# Side-chain changes in a minibinder against an Actinomycetes flavohemoprotein

Target, a flavohemoprotein from Actinomycetes (possibly a single domain): MDKKLLEDSLGIIDLPDDGLTVHFYDILFERYPQVKPMFTRDTRLQAAMLRTAVVSVVDHLDDEDWLTADLGALGRRHADLGVTEPMYAAVAECMIAAMAEIGGSRWTADMTAAWTEALTAVASLMLAGYPASEETSGAA

Starting binder: SEEEEDELFELYEEDFEDLADDIEDALEAIEDPEERREMGAIIGMFLSVFVFVFQIRGRNVEPLLDRLRRFFRFVRR

Computed backbone of the complex, before any changes:
């Protein structure tokens, strides 16, 4: 996992506006056009949330407690909600495509690969917190 | 500042509740359960970004998780 390359890519996409999240929504709405009416409220707060999430991933990639405990605990809560592995991939795909759109000619295939690896690792650590598929394991 | 962050997270929680309500209303119009589940899954995962941020910033995630639980129950119906 290339933290330096991730940090450099943040510099390219960390603009003073909410462009990252506008492009994220554009990609999401292209795939799911019925969702667009759901986002008619003030999107600036959601944009701030998405930016915070992206920065937080990079900032915590070498945080042992986050990697080994916090992500697993969050994953268990997502398992209770019924979130499945394809859902993680779908959101990561939208996020990376939005970053590449903003980066334009400055965005490289290596940056796409680095972010794919990072978000896949985050998803895998969350999924590792999922209980075994048998109900009795949840009782132990 | 910490005061600004506290105010910001109060706004995030309020926005989350309103957003989840609006999304459920829109999804209610979708008759096909498979289509509703598919659209709801990606949107539910997007909503969980709020939970992700709250957790990493040390905020109480339980109100958000309670609302998401109801959301996913609706989606799976």
């Amino acid at each position: 996992m290339d933290k330096k390359l991730l940090e450099d890519s943040l510099g390219i996409i960390d603009l003073p506006d909410d462009g990252l999240t506008v492009h994220f929504y554009d990609i999401l709405f292209e795939r799911y056009p019925q969702v667009k009416p759901m986002f008619t409220r003030d999107t600036r707060l959601q944009a701030a949330m998405l930016r915070t999430a992206v920065v937080s991933v990079v900032d915590h990639l070498d945080d042992e407690d986050w990697l080994t405990a916090d992500l697993g605990a969050l994953g268990r809560r997502h398992a209770d909600l019924g979130v499945t592995e394809p859902m993680y991939a779908a959101v990561a795909e939208c996020m990376i495509a939005a970053m590449a759109e903003i980066g334009g000619s400055r965005w490289t295939a290596d940056m796409t690969a680095a972010w794919t690896e990072a978000l896949t690792a985050v998803a895998s650590l969350m999924l590792a917190g999922y209980p075994a598929s048998e109900e009795t394991s949840g009782a132990a | 500042s910490e005061e600004e962050e506290d105010e910001l997270f109060e706004l995030y929680e309020e926005d989350f509740e309103d957003l989840a309500d609006d999304i459920e209303d829109a999804l209610e119009a979708i008759e096909d359960p498979e289509e509703r589940r598919e659209m709801g899954a990606i949107i539910g995962m997007f909503l969980s970004v709020f939970v992700f941020v709250f957790q990493i910033r040390g905020r109480n995630v339980e109100p958000l998780l309670d609302r998401l639980r109801r959301f996913f129950r609706f989606v799976r119906r």

All structures and binding effects described here were computed, and none was measured experimentally.

## The central helix and its flanks

Placed in the starting design, L19→F, M39→L and Q55→K seemed inconsequential for predicted binding and were not kept. Binder L39 reproduced methionine's packing on target Y32, Q34 and V35, while binder F19 held target F39 but lost Q46. Binder K55 rested against target D70 without glutamine's backbone hydrogen bond.

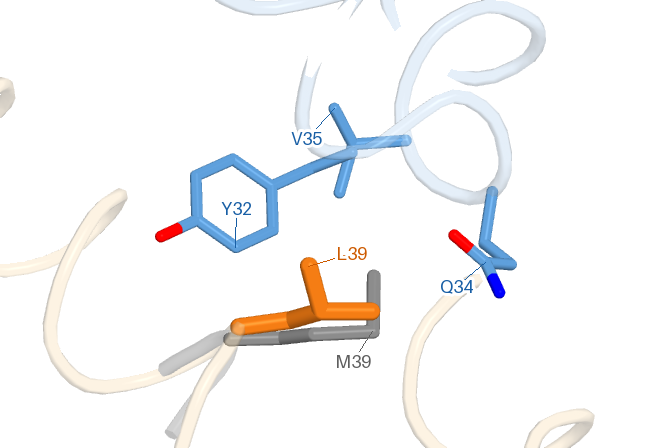
Binder M39→L near target Y32, Q34 and V35, with the old side chain gray, the new one orange and target residues blue. Only one of the repeated predictions is pictured each time, with dashes for its possible hydrogen bonds; only those that persist from model to model count as bonds in the text.

With M39→L and F72→R, predicted binding moved sharply upward, and both were carried forward. Binder L39 lay on target Q34 and V35. Binder R72 kept target L81 and exchanged V83 for D80, whose negative charge may suit arginine. Binder A41 also gained target G82 and V83. Neither change was tested alone.

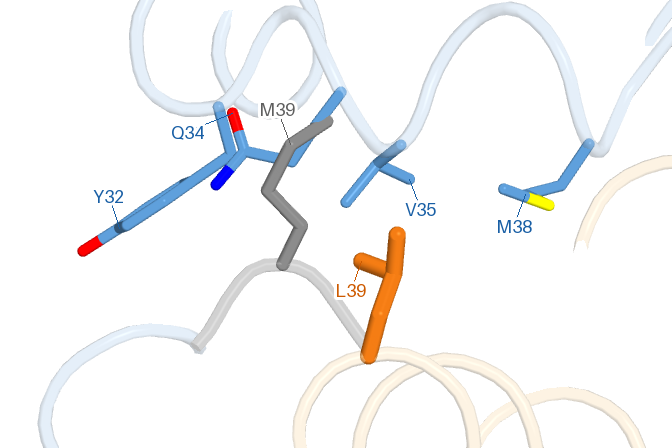
Binder M39→L near target Y32, Q34, V35 and M38.

D15→I with V51→Q made the binder far inferior, by prediction, to the best design so far. Binder D15 had lain against target L45, and binder V51 against target R77. The variant could not be placed reliably, so no new contacts could explain the loss.

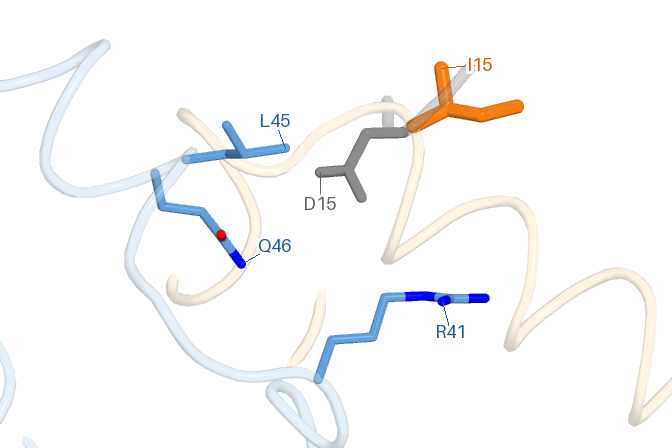
Binder D15→I, laid onto the earlier design's pose, near target R41, L45 and Q46.

E38→Y and L68→M appeared to leave predicted binding unchanged and were dropped. Binder Y38 packed on target M87, which glutamate had only grazed, whereas binder M68 loosened its hold on target L81. The effects may have been small or offsetting.

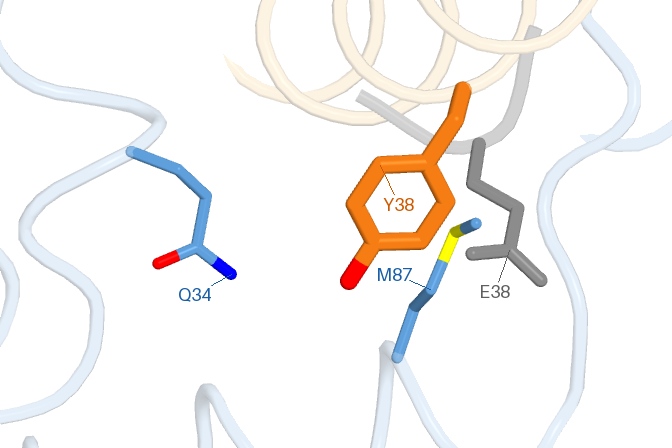
Binder E38→Y near target Q34 and M87.

For F50→L with F52→L, the computed direction was steeply downward. Binder L50 kept target Q46 and M49 and added L50. Binder F52 had spanned target A53, V57, D70, L71 and L74, but leucine reached only L74, and the pose shifted. The smaller side chain plausibly underfilled this largely nonpolar pocket.

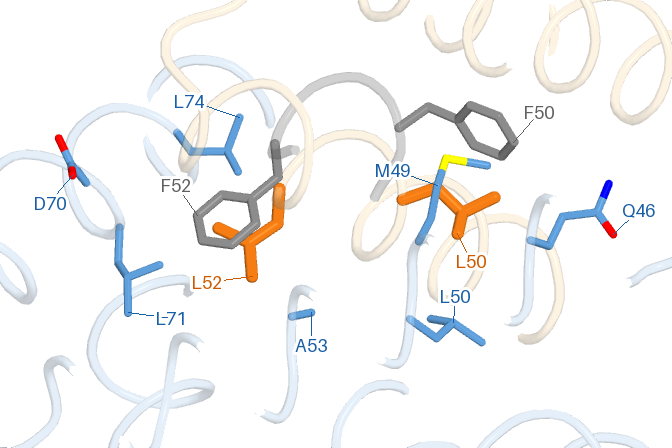
Binder F50→L and F52→L near target M49, A53, L71 and L74.

## Around target L45, Q46 and M49

D15→E, I43→A and R72→L together yielded a binder predicted to be inferior to the best design so far. Binder E15 gained a salt bridge to target R41 and a hydrogen bond to Q46. However, binder A43 lost target F39, binder L72 lost target D80, and binder A41 left its contacts as the pose moved.

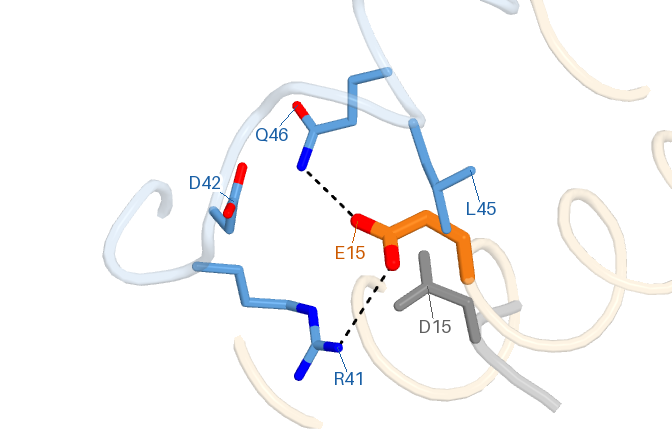
Binder D15→E near target R41, L45 and Q46.

D15→V with V53→L seemed highly unfavorable to modelled binding, and no dependable pose emerged. Binder D15 had touched target L45, and binder V53 had sat against target M49 and T52. Leucine may have crowded that helix face, although the loss of aspartate could equally have been responsible.

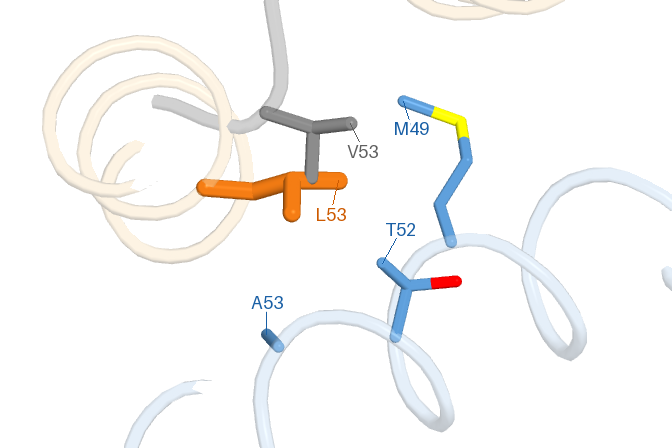
Binder V53→L near target M49, T52 and A53.

L19→F, F50→Y and R76→N sent predicted binding upward, and all were retained. Binder F19 added target F39 to its contact with Q46, possibly benefiting from aromatic packing. Binder Y50 stayed on target Q46 and M49, and binder N76, like arginine, only brushed target D80. Their individual contributions were unresolved.

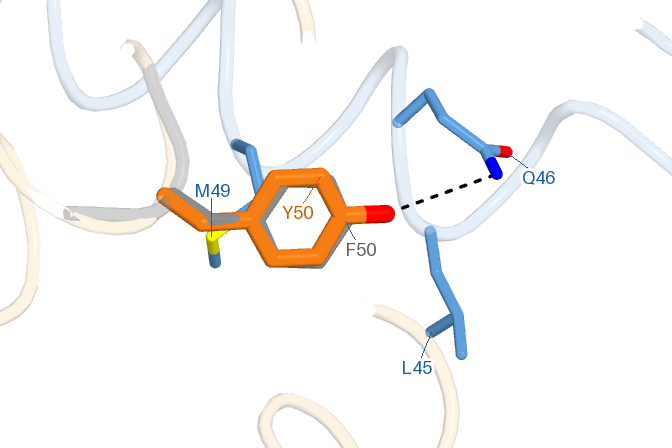
Binder F50→Y near target L45, Q46 and M49.

## The aromatic pockets and neighboring positions

A26→V, F46→Q and F52→W were expected to leave the binder far weaker than the best design so far. Binder V26 added target P37, and binder W52 exchanged target D70 for W66. Binder F46 had nestled among target F24, Y25, L28 and F39. Glutamine instead hydrogen-bonded to target Y25 and the Q46 backbone, probably a poor substitute for that hydrophobic packing.

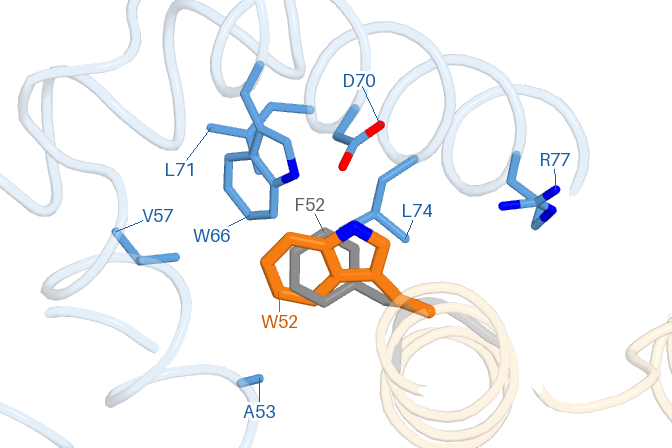
Binder F52→W near target A53, V57, W66, L71 and L74.

A41→F with S48→T appeared strongly detrimental to predicted binding. Binder F41 kept target G82 and M87 but lost V83. Binder T48 hydrogen-bonded to target H78, which serine had scarcely touched, while binder F71 lost target L81. Added bulk at either position may have hindered a close approach.

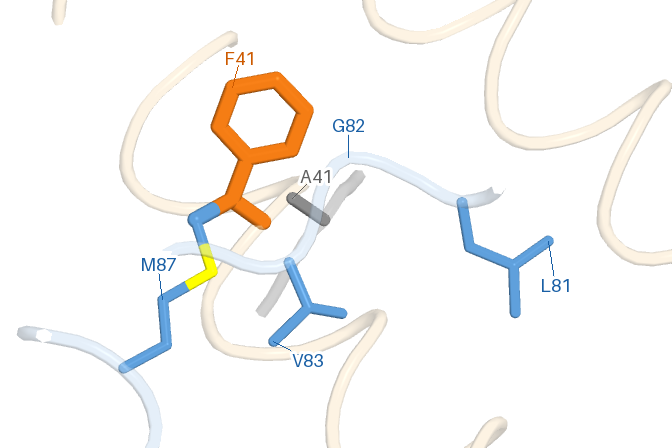
Binder A41→F near target L81, G82, V83 and M87.

Computed binding went down with A41→M, F46→L and R57→N. Binder M41 likewise lost target V83, and binder N57 gave up a faint contact with target T52. Binder L46 retained target F24 and Y25 but not L28 or F39, suggesting that it filled the pocket incompletely.

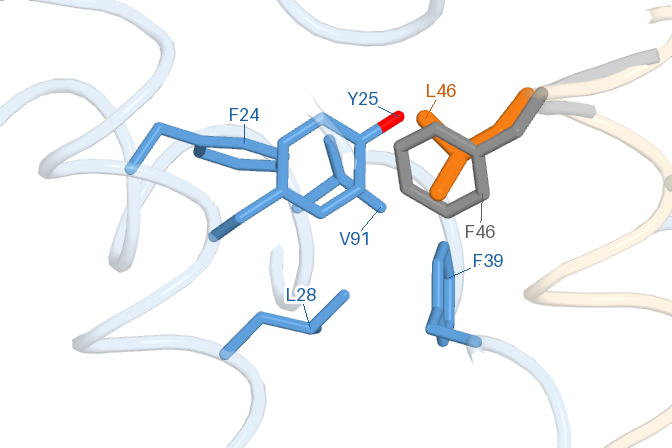
Binder F46→L near target F24, Y25, L28 and F39.

D18→N and E38→R left the binder on par, in the model, with the best design so far, and were not adopted. Binder N18 lay against target R41 as aspartate had, and binder R38 remained marginal to target M87. Neither acidic group appeared essential.

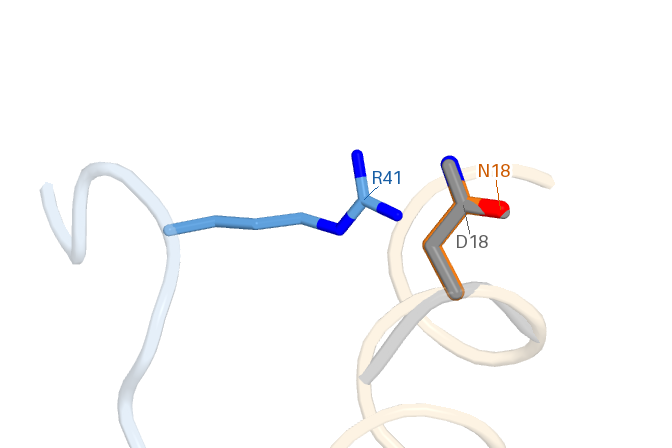
Binder D18→N beside target R41.

F52→N, V53→I and R72→W seemed very unfavorable to predicted binding and gave no trustworthy pose. Binder F52 had occupied the pocket by target L74, V53 had met target M49, T52 and A53, and R72 had met target D80 and L81. Small, polar asparagine was a plausible, unproven cause.

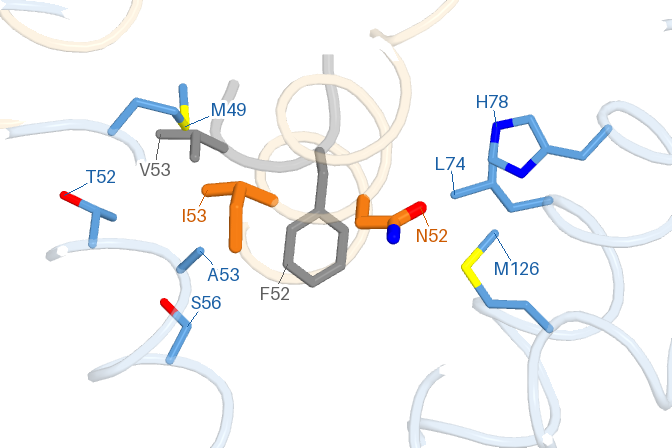
Binder F52→N and V53→I near target M49, T52, A53 and L74.

Predicted binding moved in neither direction with I43→G and Y50→F, which were set aside. Binder G43 largely relinquished target V35, M38 and F39, but binder I42 picked up target V35, perhaps compensating. Binder F50 matched tyrosine's contacts with target Q46 and M49, so the hydroxyl looked dispensable.

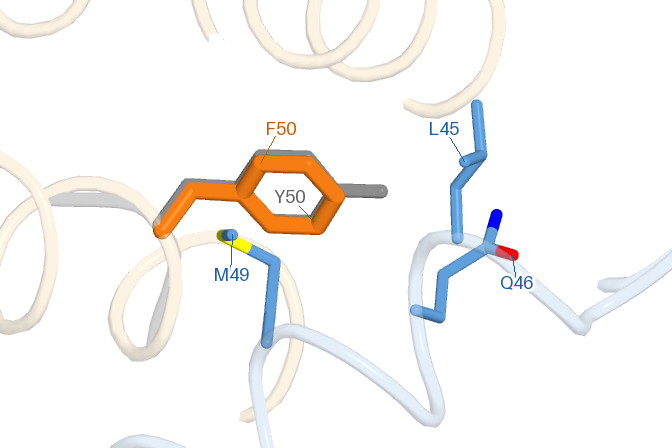
Binder Y50→F near target L45, Q46 and M49.

## Along the target surface from M38 to L81

S48→N with F71→D made the binder, as modelled, far inferior to the best design so far. Binder N48 packed on target R77 and H78 and hydrogen-bonded to the latter. Binder D71 lost phenylalanine's contact with target L81, a nonpolar partner presumably ill suited to a carboxylate.

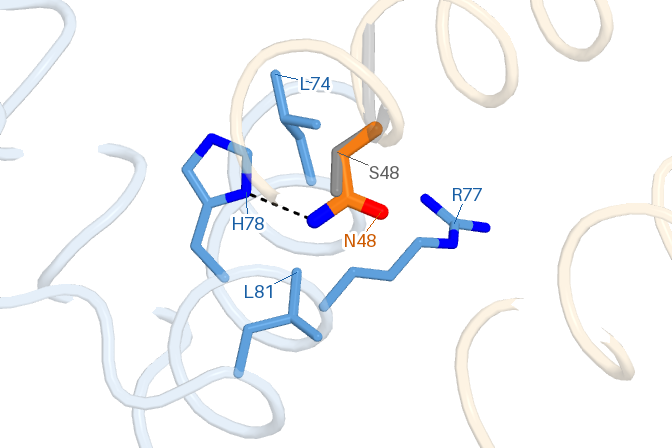
Binder S48→N near target L74, R77, H78 and L81.

F46→Y, F52→Y and L68→V appeared highly adverse for computed binding. Binder Y46 hydrogen-bonded to target Y25 and the Q46 backbone but left F24, L28 and F39. Binder Y52 lost target V57 and L71, and binder V68 hardly reached target L81. The hydroxyls may have kept both rings from seating fully.

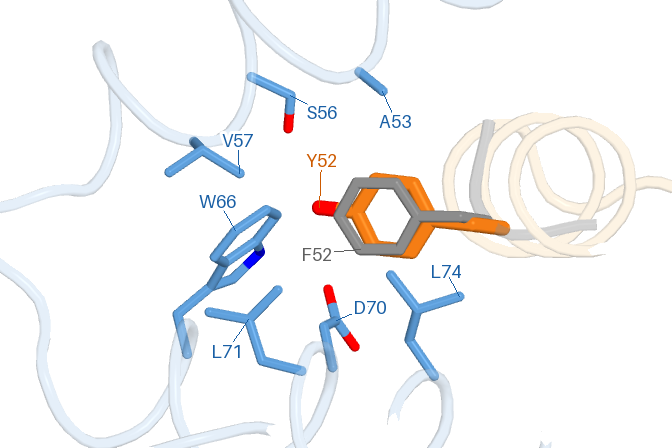
Binder F52→Y near target A53, V57, D70, L71 and L74.

With D18→N, I43→G and Q55→K, predicted binding rose, and all were kept. Binder N18 stayed on target R41, and binder K55 replaced a hydrogen bond to target D70 with a salt bridge. Binder G43 gave up most of its packing, while binder A26, I42 and M45 gained target P37, V35 and M87, respectively. Each change had appeared earlier in a neutral variant, so the benefit may have depended on context.

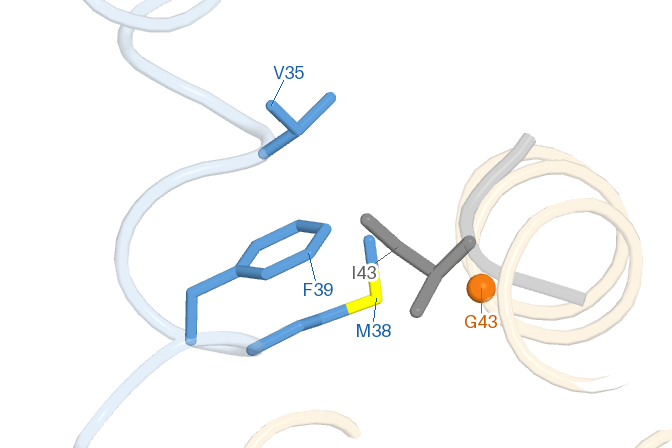
Binder I43→G near target V35, M38 and F39.

F19→Y with F46→I was predicted to fall below the best design so far. Binder Y19 left target F39 and hydrogen-bonded to the backbone of target R41 and D42. Binder I46 touched target F39 and Q46 but lost F24, Y25 and L28, again suggesting an underfilled pocket.

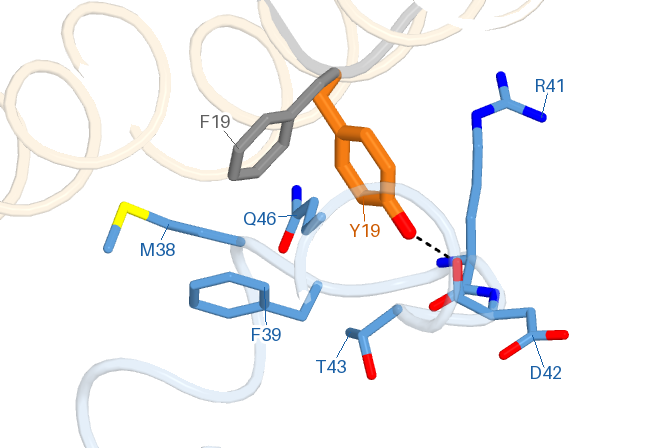
Binder F19→Y near target F39, R41, D42 and Q46.

## The resulting interface

The best design overall carried D18→N, L19→F, M39→L, I43→G, F50→Y, Q55→K, F72→R and R76→N. Its interface was modelled with confidence, and its predicted binding far exceeded that of the starting design.

Final binder: SEEEEDELFELYEEDFENFADDIEDALEAIEDPEERRELGAIGGMFLSVYVFVFKIRGRNVEPLLDRLRRFRRFVNR

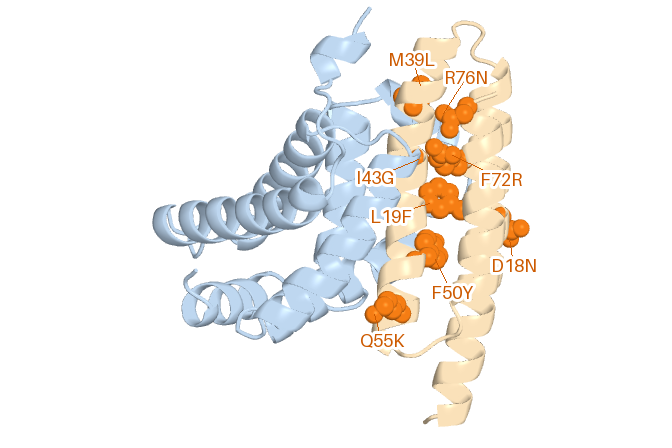
The final complex, with the target pale blue, the binder pale orange and side chains differing from the start shown as orange spheres.

Because changes always came in groups, preferences at single positions remained inferences. The predictions favored phenylalanine at binder 46, among target F24, Y25, L28 and F39, and at binder 52, among target A53, V57, W66, L71 and L74. Every variant replacing either ring fared worse.

Around these anchors, the predictions favored small binder residues: A41 against target G82 and V83, S48 near target H78, and V53 against target M49, T52 and A53. They also favored binder F19 on target F39, either phenylalanine or tyrosine at binder 50 on target M49, and binder F71 on target L81. At the edges, the preferred design set binder D22, K55 and R72 against the oppositely charged target R41, D70 and D80.

The predictions argued against enlarging the small residues, replacing binder D15 with a branched hydrophobic side chain, or trading nonpolar packing for hydrogen bonds.